# Nanobody recognition of a helix and strand on 7,8-dihydroneopterin aldolase

This site on 7,8-dihydroneopterin aldolase from Myxococcota poses a mixed chemical problem. A binder must cover nonpolar patches on a helix and a neighboring strand while accommodating charged side chains and exposed backbone groups. All structures and binding effects described here are computed, not measured.

Target sequence: MIDSVFVRGLEFEGNHGYTAAERRGTRRFRVNLTLELPLKAAAASDKIVDTVDYWKVSEIVVTIGTKSTFKLLEALAGSIGAKIQELYPHAQVAIELEKLAPPCPGVPAACGVRIVLPPVTA

Starting nanobody, the initial lead: QVQLQESGGGLVQTGGSLRLSCKASGRTSSLFDIAWSRQAPGKQREFVASILWANGITYYSGSVKGRFTVSRDNAKETVYLQMNDLKPEDSAVYYCAARVWYYSGGTIYVLAYWGRGTQVTVSS

In silico complex, binder last:
């Protein structure tokens, strides 16, 4: 069964980057999240305790993204995923994290990582 | 490619303490985190606590928060779970899991490896 809750196109400004100069300025980041877990109980009960609260998940992303500083996108995405799994340890969490208009040769529209964290409890 | 060995389990009275250890060996250069889970007879395995390897940030289930503390020793590639104020409800087999970075097809996966478990029994 592959039910999921998702948040798409969640943006924030943050100070993440490999060099100190890059970390001193803010940049735009975009996150797409998918949490895979069974949703049959929530569909039957109409109760938020039986599903993923996407408001709370979004708050986690923005809080970590704006109040932390990471050198690597992998570390930022991994930290977001781990915090989400503190609340939803049975969920697989897929995170696509992009740095928009990054300071790279060619100035691509974005660069990013795609990370999949399996459930913590298996 | 990662092997885990839990130790430190045993029998303890309600209100007592135990300290579990989880030693990781093998290909540990790409460690993402180490997590503790537990399983009581007839129940599903539940999350207990975890620690991110690189920065030491910790996470706890609500049922153990304030009573259990996870910590690490990077030099020994070992994680500890200090369990205080133990209750009969904490009785379970405790497993550690190591999650490691794995790169495949443009996606970064995190792969989980589990230990064999150590029994904790809390008597009334």
């Amino acid at each position: 069964m592959i039910d999921s809750v998702f948040v798409r196109g969640l943006e924030f400004e943050g100070n993440h980057g490999y060099t100190a100069a890059e970390r001193r300025g803010t940049r735009r980041f975009r996150v797409n999240l998918t949490l895979e877990l069974p949703l049959k109980a929530a569909a039957a009960s109409d109760k938020i305790v039986d599903t993923v609260d996407y408001w709370k998940v979004s708050e986690i992303v923005v809080t970590i993204g704006t109040k932390s500083t990471f050198k690597l996108l992998e570390a930022l995405a991994g930290s977001i995923g781990a915090k989400i799994q503190e609340l939803y340890p049975h969920a697989q969490v897929a995170i696509e994290l992009e740095k928009l208009a990054p300071p790279c040769p060619g100035v691509p529209a974005a660069c990013g990582v795609r990370i999949v964290l399996p459930p913590v409890t298996a | 490619q990662v092997q885990l060995q839990e130790s430190g389990g045993g029998l303890v009275q309600t209100g007592g303490s135990l300290r579990l250890s989880c030693k990781a060996s093998g290909r540990t250069s790409s460690l993402f985190d180490i997590a503790w889970s537990r399983q009581a007879p007839g129940k599903q395995r539940e999350f207990v606590a975890s620690i991110l390897w690189a920065n030491g940030i910790t996470y706890y289930s609500g049922s153990v928060k304030g009573r259990f503390t996870v910590s690490r020793d990077n030099a020994k590639e070992t994680v500890y779970l200090q369990m205080n104020d133990l209750k009969p409800e904490d009785s379970a087999v405790y497993y550690c899991a190591a999650r490691v970075w794995y790169y495949s097809g443009g996606t970064i996966y995190v792969l989980a490896y589990w230990g064999r478990g150590t029994q904790v029994t809390v008597s009334s």

Numbering is sequential along each chain, and every mutation is in the nanobody.

## Round 1

Arg99Tyr and Tyr103Trp alter CDR3. Arg99 hydrogen-bonds to target Gln85 and the Pro118 backbone, while Tyr103 grazes target Glu74. With both in place, predicted binding is much weaker than for the current lead. No reliable pose emerges, possibly because tyrosine cannot reproduce arginine's reach and multiple hydrogen-bond donors.

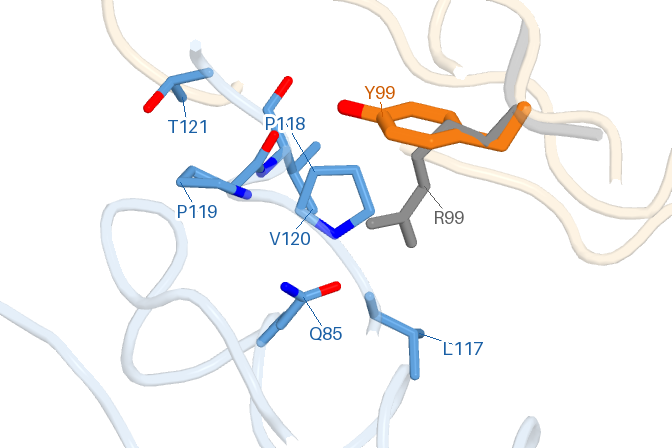
Arg99Tyr overlaid on the earlier pose near Gln85 and Pro118, with the old side chain gray, the new one orange and target residues blue. Each close-up shows one of several predicted models, with close polar atoms joined by dashes; the discussion ignores those that don't recur across predictions.

## Round 2

Phe32Leu changes a CDR1 contact with target Gly78 and Leu117. Val110Ile enlarges a CDR3 residue that pairs with the target's Val116 backbone and touches Leu117 and Pro118. Modelled affinity falls sharply, and placement becomes uncertain. Either mutation could disturb the fit around target Leu117.

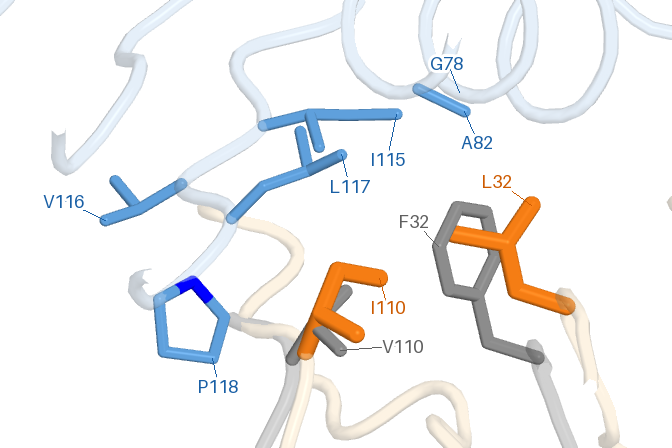
Val110Ile and Phe32Leu near target Gly78, Val116 and Leu117.

## Round 3

Tyr59Trp enlarges a CDR2 residue lying on target Ala82, Lys83 and Glu86. Ile108Phe changes one that contacts target Glu74, Val113 and Ile115 and pairs with the Arg114 and Val116 backbone. The pair seems highly unfavorable to predicted binding. No convincing complex forms, perhaps because one or both rings are too bulky.

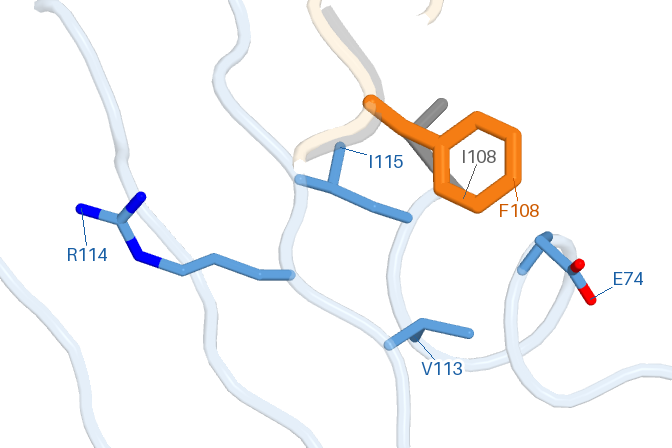
Ile108Phe near target Glu74, Val113 and Ile115.

## Round 4

Thr58Tyr changes a marginal contact with target Glu86, and Arg99Leu replaces the partner of target Gln85 and Pro118. Computed binding appears greatly diminished, with no dependable pose. Leucine's side chain cannot hydrogen-bond, a plausible cause, although Tyr58 may contribute.

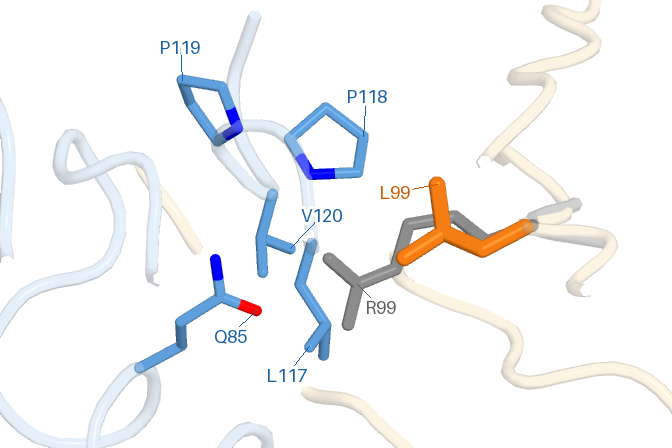
Arg99Leu overlaid on the earlier pose near target Gln85 and Pro118.

## Round 5

Asn55Tyr replaces a CDR2 residue that brushes target Phe70 and Ser79, while Tyr59Pro removes the ring on target Ala82, Lys83 and Glu86. Once both are in the sequence, affinity is expected to be higher, and this becomes the current lead.

Tyr55 rests against target Phe70 and Ala75, and Pro59 retains Ala82 and Glu86. Nanobody Trp114 gains a hydrogen bond to the target's Ala122 backbone. Added aromatic packing or proline's rigidity could explain the gain.

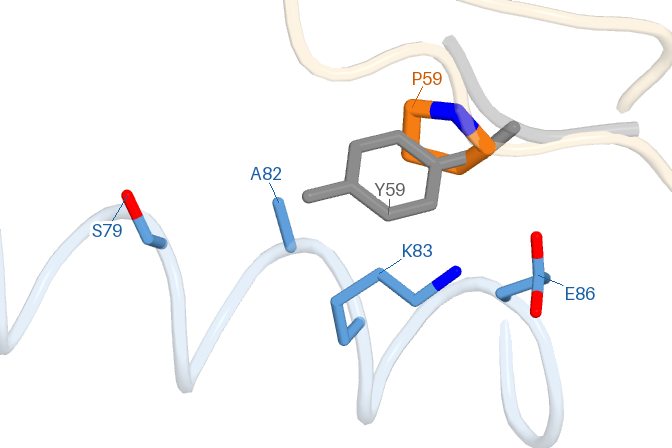
Tyr59Pro near target Ala82, Lys83 and Glu86.

## Round 6

Leu52Phe enlarges a CDR2 residue seated on target Ser79 and Ala82. Tyr103Ser shortens one without a persistent target contact. Judged against the current lead, the pair confers greatly diminished predicted binding. The pose is unresolved; phenylalanine may crowd the helix, or Tyr103 may support its own loop.

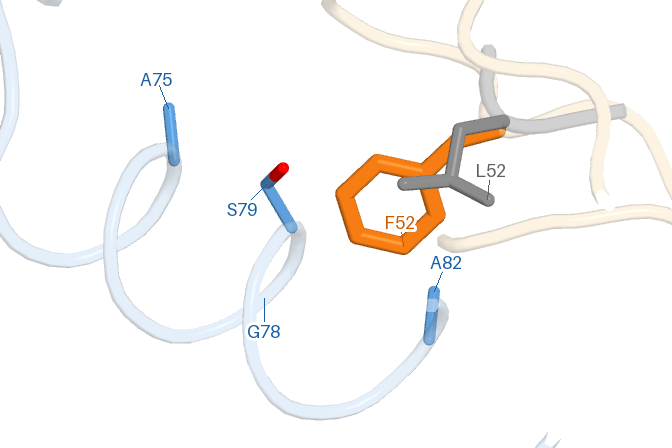
Leu52Phe near target Ser79 and Ala82.

## Round 7

Thr107Ser removes a methyl group from a CDR3 residue touching target Arg114. Predicted affinity is lower than for the current lead. Ser107 keeps that contact, but nanobody Trp114 loses its hydrogen bond to target Ala122. Threonine's branching may help hold the extended backbone beside the target strand.

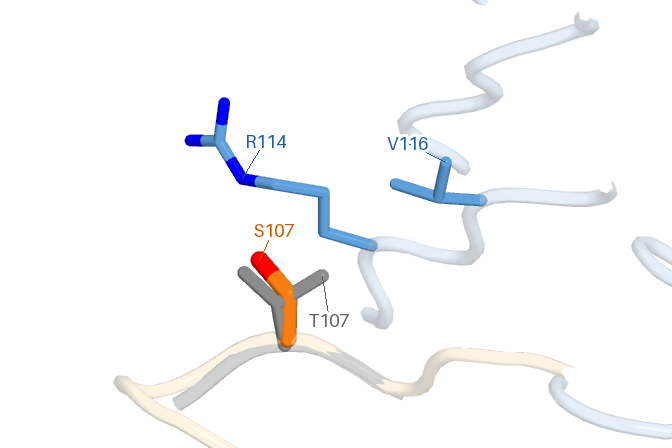
Thr107Ser near target Arg114 and Val116.

## Round 8

Trp101Met replaces a CDR3 ring that lies against target Ile115. With it in place, modelled binding is stronger, making this the current lead. Met101 has no lasting target contact, while nanobody Arg99 adds one with target Val120. A slimmer side chain may let the loop settle, but the contacts alone do not explain the gain.

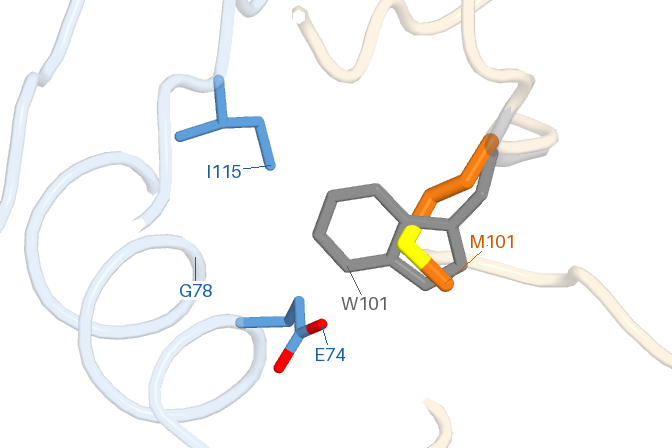
Trp101Met near target Glu74 and Ile115.

## Round 9

Thr107Asp puts a negative charge on the residue touching target Arg114. The mutation seems strongly unfavorable to computed binding, and no credible pose remains. Like serine, aspartate lacks threonine's β-branching, and its low strand propensity may outweigh any attraction to arginine.

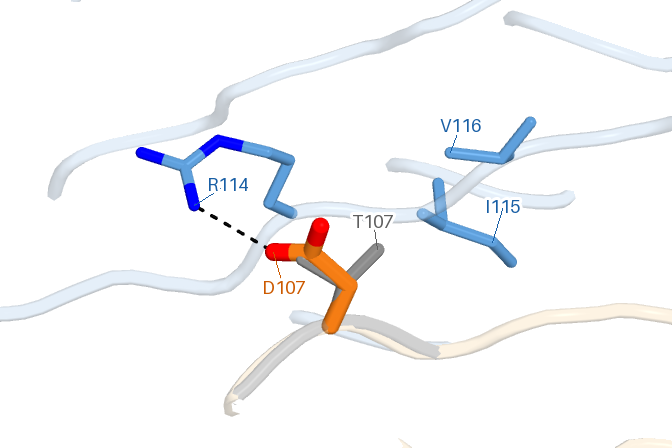
Thr107Asp near target Arg114 and Val116.

## Round 10

Ile57Ser shortens a CDR2 contact with target Ser79, and Pro59Trp enlarges the residue on target Ala82 and Glu86. In their presence, predicted binding appears much diminished, leaving the docking uncertain. Lost nonpolar surface at 57 or excess bulk at 59 could be responsible.

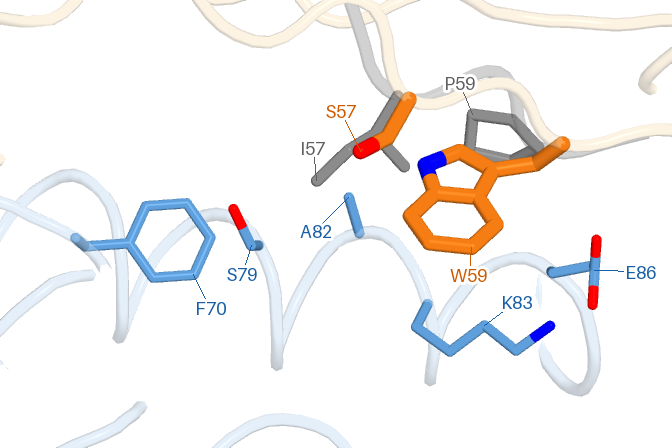
Pro59Trp and Ile57Ser near target Ser79, Ala82 and Glu86.

## Round 11

Tyr55Ile removes a ring that now contacts target Phe70 and Ala75 and hydrogen-bonds to the Lys71 backbone. Thr107Glu changes the neighbor of target Arg114. Once both are present, expected affinity is far lower, with no trustworthy pose. Isoleucine lacks tyrosine's ring and hydroxyl, but losing Thr107 may suffice.

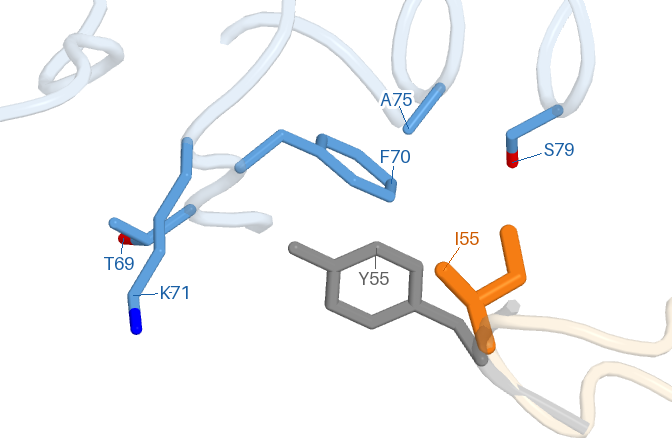
Tyr55Ile near target Phe70, Lys71 and Ala75.

## Round 12

Pro59Tyr restores the original residue beside target Ala82 and Glu86. Arg99Phe removes the side chain engaging target Gln85, Pro118 and Val120. Against the current lead, the pair confers far poorer modelled binding and an ill-defined complex. Since the starting design accommodates Tyr59, losing arginine's hydrogen bonds is the likelier cause.

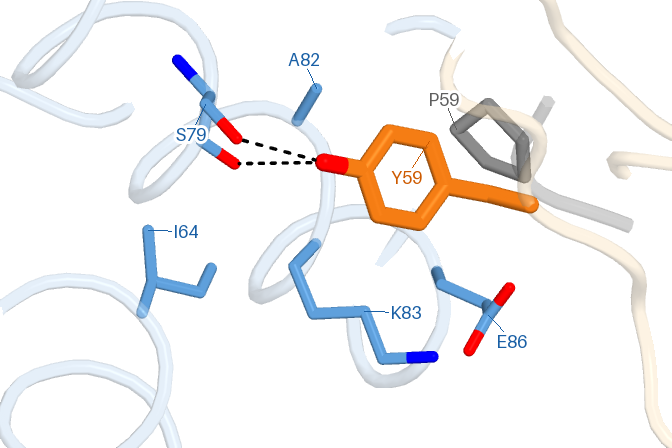
Pro59Tyr near target Ala82, Lys83 and Glu86.

## Round 13

Phe32Ile alone replaces the ring on target Gly78 and Leu117. Predicted affinity is much lower, and the nanobody cannot be placed with confidence. As with leucine, a branched aliphatic side chain may fit poorly against the flat helix surface at glycine.

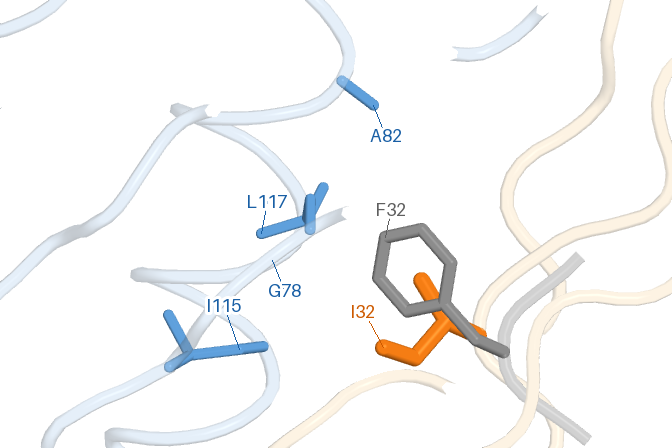
Phe32Ile near target Gly78 and Leu117.

## Round 14

Thr107Glu accompanies Tyr109Ile, changing the residues that touch target Arg114 and Val116, respectively. With these in place, computed binding is far weaker and no clear pose results. This fits a preference for Thr107, leaving the effect of Ile109 unknown.

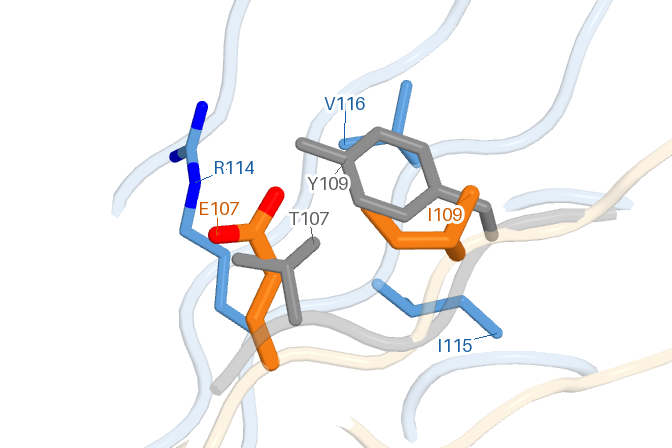
Thr107Glu and Tyr109Ile near target Arg114 and Val116.

## Round 15

Phe32Asn makes the contact with target Gly78 and Leu117 polar, while Gly106Asp adds charge to a CDR3 position that skims target Arg114. The pair seems favorable to predicted binding and becomes the current lead.

Asn32 hydrogen-bonds to the target's Gly78 backbone, which leucine and isoleucine side chains cannot do. Asp106 forms a salt bridge with target Arg114 while Thr107 stays in place. Either interaction could account for the gain.

CDR2 contacts also shift. Ala54 meets target Phe70, Ile57 meets target Ile64, and Tyr55 trades target Ala75 and Lys71 for Ser68. Pro59 leaves target Ala82.

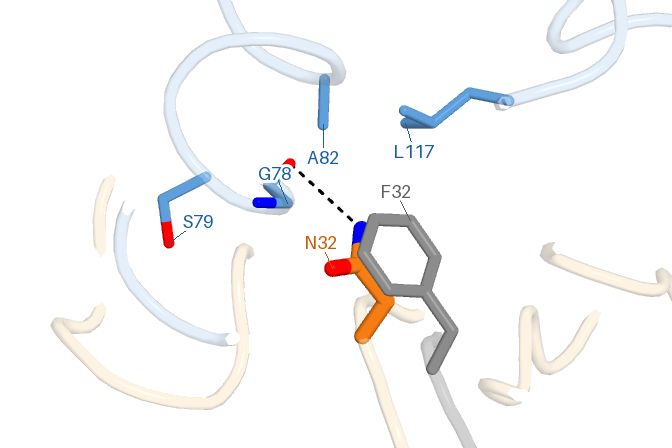
Phe32Asn near target Gly78 and Leu117.

## What the predictions favor

The best design carries Phe32Asn, Asn55Tyr, Tyr59Pro, Trp101Met and Gly106Asp. Its interface is modelled with confidence, and its predicted binding far exceeds that of the start.

Final sequence: QVQLQESGGGLVQTGGSLRLSCKASGRTSSLNDIAWSRQAPGKQREFVASILWAYGITPYSGSVKGRFTVSRDNAKETVYLQMNDLKPEDSAVYYCAARVMYYSGDTIYVLAYWGRGTQVTVSS

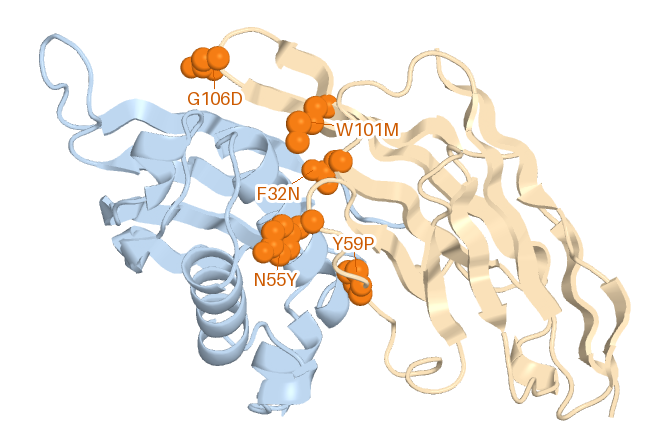
The final complex, with the target pale blue, the nanobody pale orange and side chains that differ from the start as orange spheres.

Along the target strand, the predictions favor backbone pairing through nanobody Ile108 and Val110, supported by β-branched Thr107. The acidic partner for target Arg114 fits at nanobody position 106. Arg99 supplies hydrogen bonds to target Gln85 and Pro118, and flexible methionine is preferred to tryptophan at 101.

On the helical side, they favor a small hydrogen-bond donor at 32 facing target Gly78, an aromatic residue at 55 against target Phe70, and compact Leu52 and Pro59. Support for these choices comes from paired mutations, so individual contributions remain uncertain.

The clearest changes to avoid are isoleucine at 32 and serine or aspartate at 107, each tested alone. Paired mutations also argue against replacing Arg99, placing glutamate at 107, or adding bulky rings at 52, 59 and 108.